# Substitutions in a nanobody designed against a cyclophilin TM1367-like protein

The target was an archaeal cyclophilin TM1367-like domain-containing protein.

Target sequence: MNVYRVSNVEQLVRVIIDNKQLKVKLLREKNPIVCERFMSILPLEGTALTRNSEIFFIIPHSLGRGKLTNEVKAGDVAYWPMENSISFFYNDSKTQGNVIIFGKIIDGLEQIRGLTGVFTIRVEKIS

Starting nanobody, numbered sequentially along the chain: EVQLVESGGGVVQPGGSLRLSCVASRITSNLLLMAWYRQTPGNQRDWLATINIFGITFYADSVKGRFTVSRDNAKNTVYLQMNSLRPEDTALYYCRDQVNLYWGQGTLVTVSS

All structures, and all gains, losses and neutral effects on binding, were computed rather than measured.

## p.Leu32Met and p.Asn52Val

The first mutant combined p.Leu32Met in CDR1 with p.Asn52Val in CDR2. In the starting design, which served as the baseline, binder Leu32 grazed target Leu49 and binder Asn52 grazed target Ile58. When assessed for binding, the mutant was predicted to bind far less strongly. It could not be placed reliably on the target. Such marginal contacts did not explain the loss, and neither substitution could be singled out.

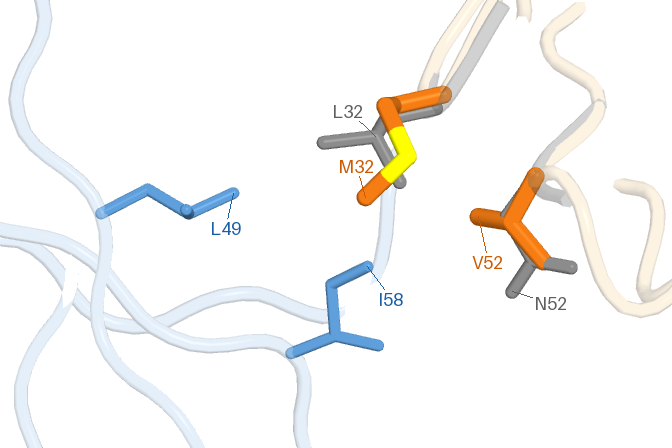
The p.Leu32Met and p.Asn52Val mutant laid onto the baseline pose near target Leu49 and Ile58, with old side chains in gray, new ones in orange and target residues in blue. Throughout, dashed lines are the polar contacts of just the one model drawn; the description keeps to bonds found in a majority of the models.

## p.Leu101Pro

Binder Leu101, in CDR3, lay against target Arg51 and Asn52. The p.Leu101Pro mutant was expected to bind much less tightly than the baseline. No dependable binding mode emerged. Proline has a short reach and constrains the backbone, so it may have both removed packing and distorted the loop.

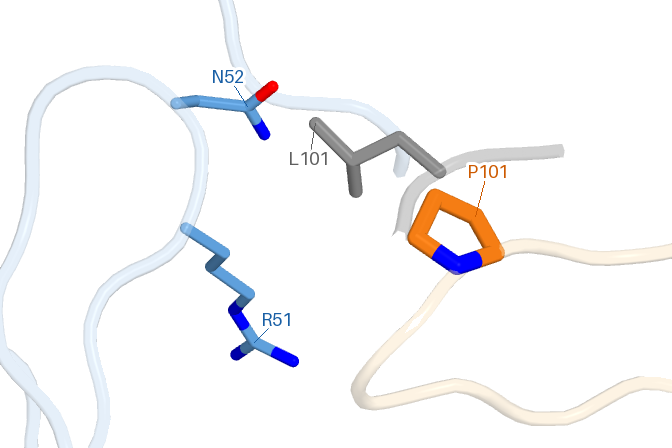
The p.Leu101Pro substitution with target Arg51 and Asn52.

## p.Leu101Tyr

The same leucine, beside target Arg51 and Asn52, was changed to tyrosine. Predicted binding was essentially unaffected, and the baseline was kept. Tyr101 hydrogen-bonded to target Arg51 and rested against Arg51 and Gln96, in a shifted pose. Binder Leu33 moved from target Glu83 to Leu49 and Phe56, while binder Tyr37 left target Gln96 and replaced binder Thr50 in hydrogen bonding to the target Met82 backbone. The gains and losses apparently balanced.

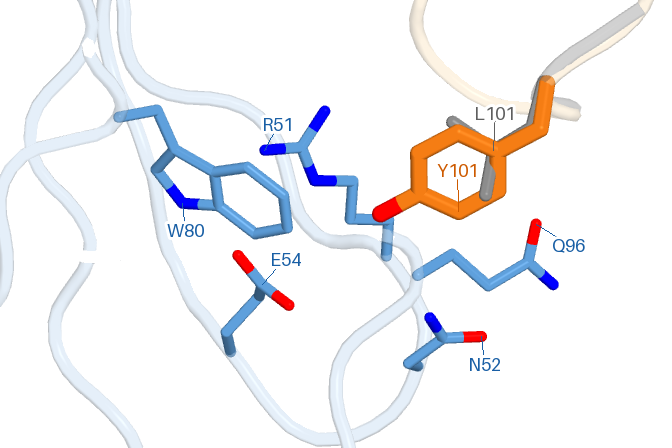
The p.Leu101Tyr substitution, with the old binder laid onto the new pose, near target Arg51, Asn52 and Gln96.

## p.Leu33Ala and p.Arg96Lys

This mutant paired p.Leu33Ala in CDR1 with p.Arg96Lys in CDR3. Binder Leu33 had contacted target Glu83, and binder Arg96 had contacted target Gln96. The computed effect on binding was strongly detrimental, and the complex could not be modelled with confidence. Alanine removes most of leucine's packing surface, and lysine keeps arginine's charge without its flat guanidinium group. Either change could have been responsible.

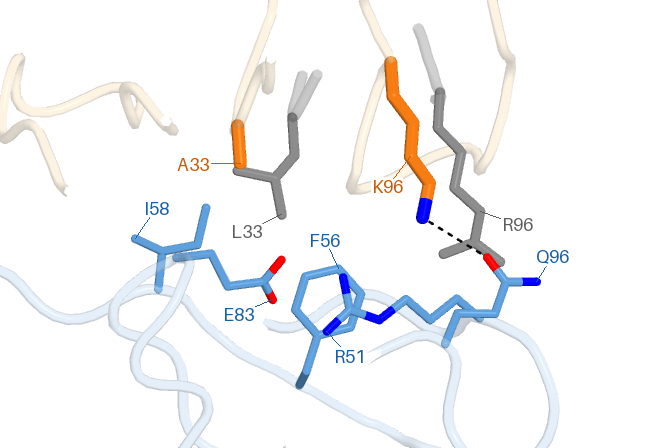
The p.Leu33Ala and p.Arg96Lys substitutions with target Arg51, Phe56, Ile58, Glu83 and Gln96.

## p.Phe58Leu

Binder Phe58, in CDR2, covered target Met82, Glu83 and Asn84. On assessment, the p.Leu58-containing mutant was predicted to bind much more weakly than the baseline, with no reliable pose. Leucine probably gave up the ring's broad contact without offering anything to the polar groups in this stretch of the target.

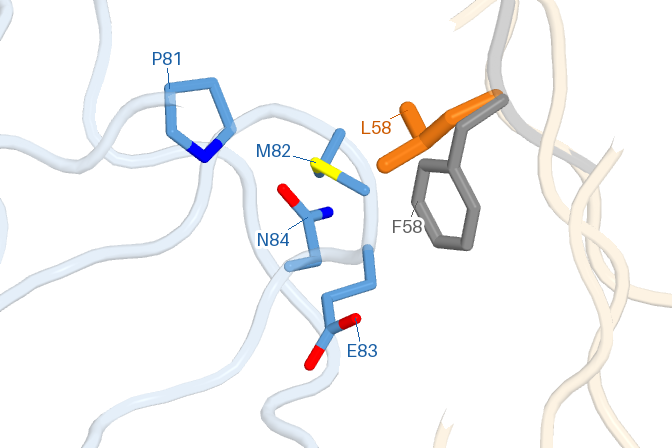
The p.Phe58Leu mutant laid onto the baseline pose, with target Pro81, Met82, Glu83 and Asn84.

## p.Phe58Met

Methionine was next substituted for the phenylalanine over target Met82 to Asn84. This mutant was expected to bind far less tightly than the baseline, and its position on the target was uncertain. A flexible, largely nonpolar chain seemed no better than leucine at replacing the ring.

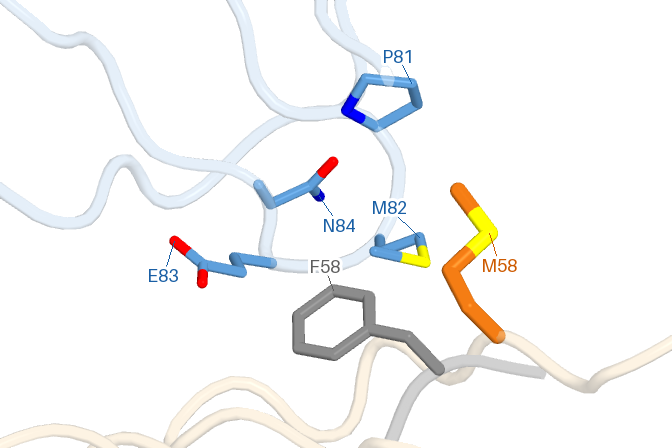
The p.Phe58Met substitution with target Pro81, Met82, Glu83 and Asn84.

## p.Leu101Ser

The p.Leu101Ser substitution replaced the binder leucine adjoining target Arg51 and Asn52. According to the prediction, making this change would severely compromise binding. No credible pose was found. With leucine and tyrosine tolerated but proline and serine not, the position appeared to need enough bulk to lie against target Arg51.

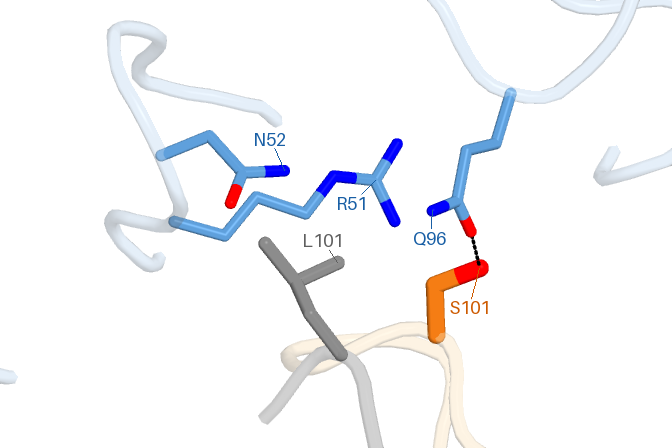
The p.Leu101Ser substitution with target Arg51, Asn52 and Gln96.

## p.Leu33Arg

Binder Leu33, which touched target Glu83, was replaced with arginine. The modelled effect on binding was highly unfavorable, and no well-defined complex resulted. Although arginine can pair with glutamate, the surroundings also included hydrophobic Phe56 and Ile58 and positively charged Arg51 of the target, which may have suited a long cation poorly.

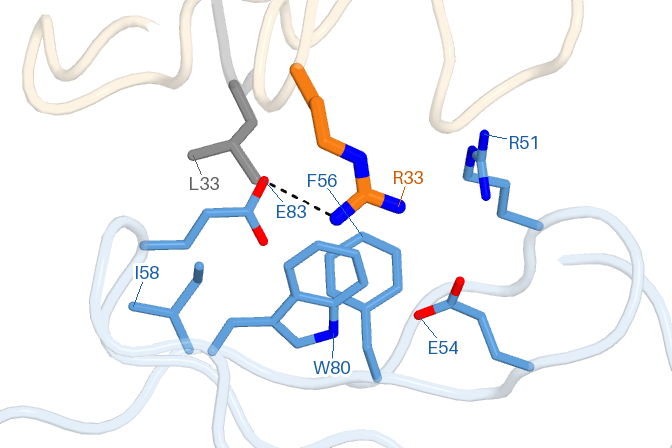
The p.Leu33Arg substitution with target Arg51, Phe56, Ile58 and Glu83.

## p.Phe58Asn

The binder ring covering target Met82, Glu83 and Asn84 was replaced with asparagine. Assessed for binding, this mutant was predicted to bind far more strongly, and it became the baseline. Asn58 hydrogen-bonded to the backbone of target Pro81 and Met82 and to Asn84, while still touching Met82. Elsewhere, binder Ile56 reached target Pro60. Binder Arg96 exchanged packing for a hydrogen bond with target Gln96, which lost contact with binder Tyr37 and Trp103. The short amide, both donor and acceptor, probably satisfied polar groups that phenylalanine, leucine and methionine could at best cover.

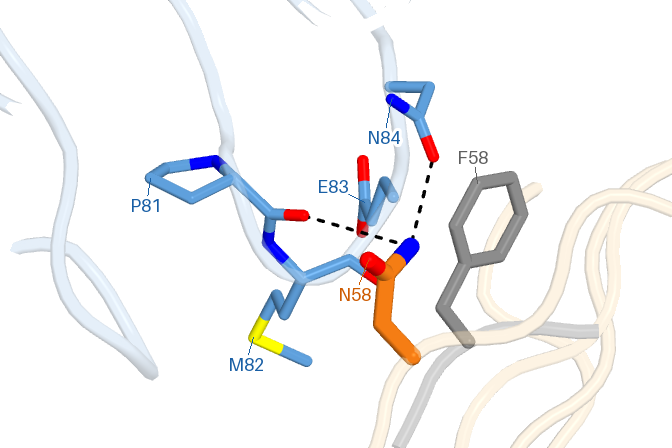
The p.Phe58Asn substitution with target Pro81, Met82, Glu83 and Asn84.

## p.Phe54Tyr and p.Gln98Arg

This mutant added p.Phe54Tyr in CDR2 and p.Gln98Arg in CDR3. Binder Phe54 had lain across target Ile58, Ile59 and Pro60. Binder Gln98 had hydrogen-bonded to target Glu83 and made a backbone hydrogen bond with target Arg51. The mutant was expected to bind more tightly than the baseline, and both substitutions were carried forward.

Tyr54 kept the same partners, and binder Ile53 gained contact with target Ile58. Arg98 retained the backbone bond to target Arg51, formed a salt bridge with Glu83, touched Met82 and hydrogen-bonded to the Gln96 backbone. These interactions may have outweighed its closeness to the like charge of Arg51, but the contribution of each substitution was not isolated.

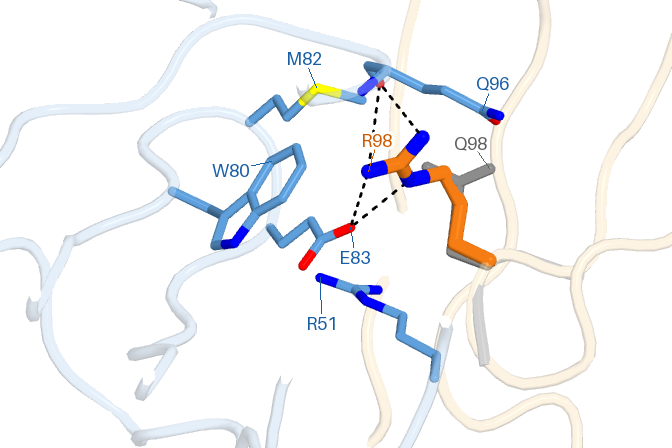
The p.Gln98Arg substitution with target Arg51, Met82, Glu83 and Gln96.

## p.Leu32Thr

In the new baseline, binder Leu32 only brushed target Leu49 and Ile58. The prediction indicated that p.Leu32Thr would leave binding about unchanged, and it was not adopted. Thr32 kept a faint contact with target Ile58, and binder Val99 lost contact with target Phe56. Position 32 was probably too peripheral for the smaller side chain to matter.

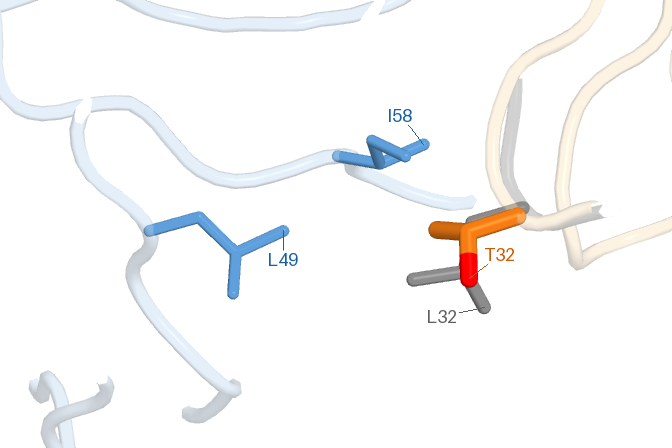
The p.Leu32Thr substitution with target Leu49 and Ile58.

## p.Asn58Arg

Arginine replaced binder Asn58, which had hydrogen-bonded to target Asn84 and to the backbone of Pro81 and Met82. The computed effect on binding was detrimental. Arg58 lay against target Pro81 and Met82 and kept the bonds to Pro81 and Asn84, but lost the one to the Met82 backbone. The longer side chain seemed unable to reproduce the amide's full bonding geometry.

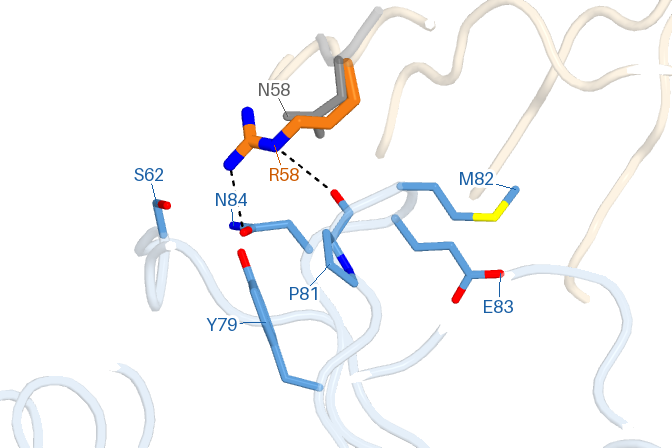
The p.Asn58Arg substitution with target Pro81, Met82, Glu83 and Asn84.

## p.Asn58Asp

The same asparagine, bonded to target Pro81, Met82 and Asn84, was changed to aspartate. This mutant was assessed as binding less strongly than the baseline in the model. Asp58 still touched target Met82 but lost all of those hydrogen bonds, although binder Ile56 gained contact with target Asn84. Aspartate resembles asparagine in shape but cannot donate to backbone carbonyls, and its charge may also have been unfavorable near target Glu83.

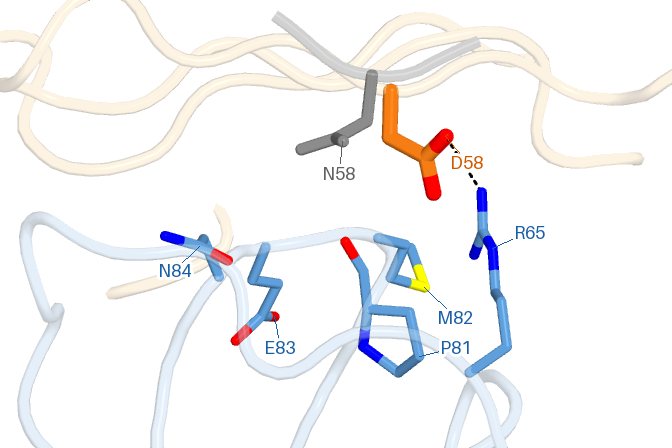
The p.Asn58Asp substitution with target Pro81, Met82, Glu83 and Asn84.

## p.Leu32Phe

Phenylalanine replaced binder Leu32, at the fringe of target Leu49 and Ile58. The mutant was expected to bind about as well as the baseline, which was retained. Phe32 made fuller contact with target Leu49, but packing at this edge of the interface apparently added little.

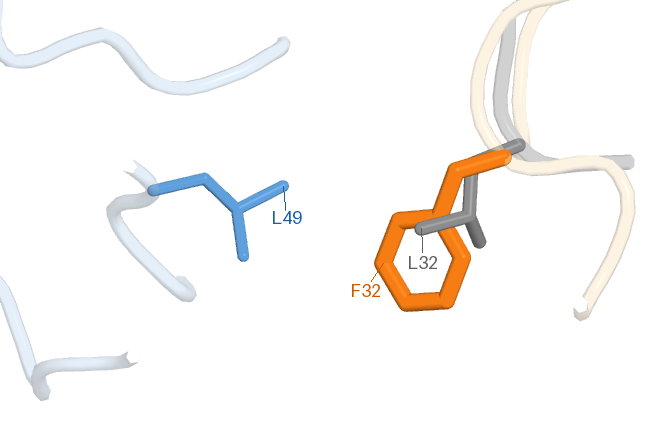
The p.Leu32Phe substitution with target Leu49.

## p.Leu32Phe and p.Tyr54Gln

Here p.Leu32Phe was combined with p.Tyr54Gln. Binder Leu32 had skimmed target Leu49 and Ile58, whereas binder Tyr54 had covered target Ile58, Ile59 and Pro60. Making both changes was predicted to compromise binding severely. Phe32 contacted target Leu49 and Ile58, but Gln54 scarcely reached Pro60. Binder Leu33 lost target Ile58, binder Asn52 lost its hydrogen bond to the target Glu83 backbone, and binder Thr50 shifted its packing from target Met82 to Glu83. Because p.Leu32Phe alone had been neutral, the likely cause was loss of the aromatic ring over this hydrophobic patch.

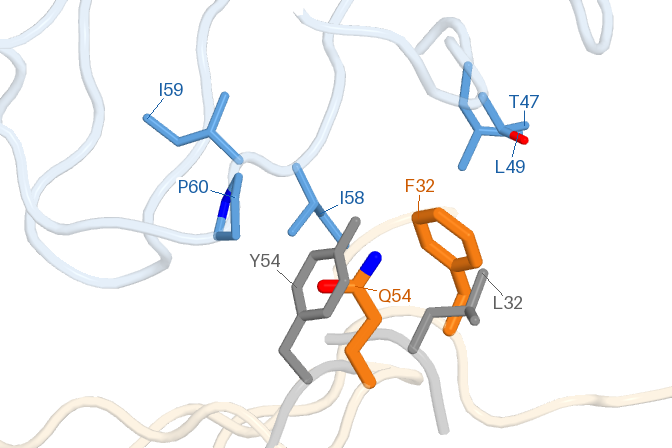
The p.Leu32Phe and p.Tyr54Gln substitutions with target Leu49, Ile58, Ile59 and Pro60.

## p.Tyr54Leu and p.Arg98Tyr

The p.Tyr54Leu substitution altered the binder residue covering target Ile58 to Pro60, and p.Arg98Tyr altered the one engaging target Arg51, Met82, Glu83 and Gln96. Their predicted effect on binding was strongly detrimental, and no trustworthy pose was obtained. Leucine offers less flat surface than an aromatic ring, and tyrosine cannot form a salt bridge with Glu83, but the two effects could not be separated.

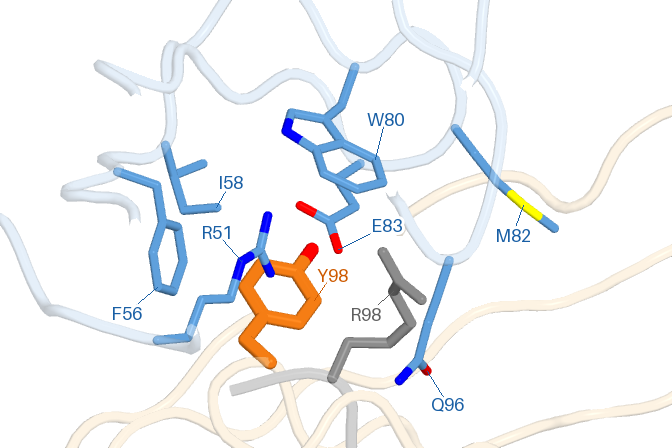
The p.Arg98Tyr substitution with target Arg51, Met82, Glu83 and Gln96.

## Final design and preferences of the target

The best design carried p.Phe54Tyr, p.Phe58Asn and p.Gln98Arg. Its interface was modelled with confidence, and it was predicted to bind far more strongly than the starting nanobody.

Final sequence: EVQLVESGGGVVQPGGSLRLSCVASRITSNLLLMAWYRQTPGNQRDWLATINIYGITNYADSVKGRFTVSRDNAKNTVYLQMNSLRPEDTALYYCRDRVNLYWGQGTLVTVSS

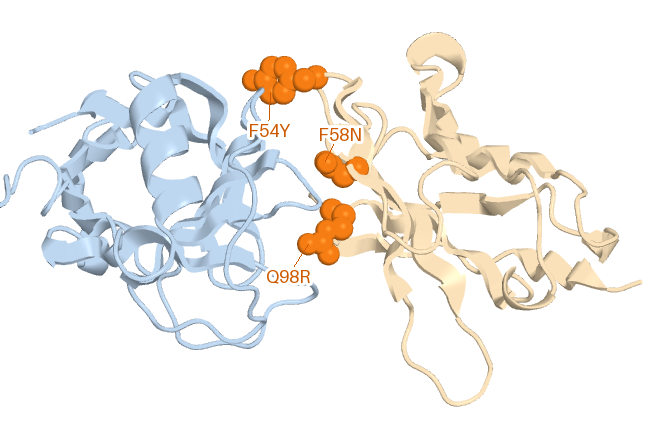
The final complex, with the target in pale blue, the binder in pale orange and the side chains that differ from the start as orange spheres.

The predictions favored precise hydrogen bonding to target Pro81 through Asn84. Asparagine at binder position 58 served best, supported by bonds from binder Thr50 and Asn52 to the target backbone and by binder Trp47 against target Met82. On the hydrophobic patch at target Ile58 to Pro60, they favored an aromatic residue at binder position 54, flanked by Ile53 and Ile56. Arginine at binder position 98, paired with target Glu83, was favored in combination with Tyr54. Binder position 101 appeared to need a sizeable side chain, leucine or tyrosine, against target Arg51, whereas position 32 accepted leucine, threonine or phenylalanine.

The predictions disfavored leucine or methionine at binder position 58 and, relative to asparagine, charged residues there. They also argued against proline or serine at 101, arginine in place of Leu33 and, on evidence from double mutants only, removal of the ring at 54.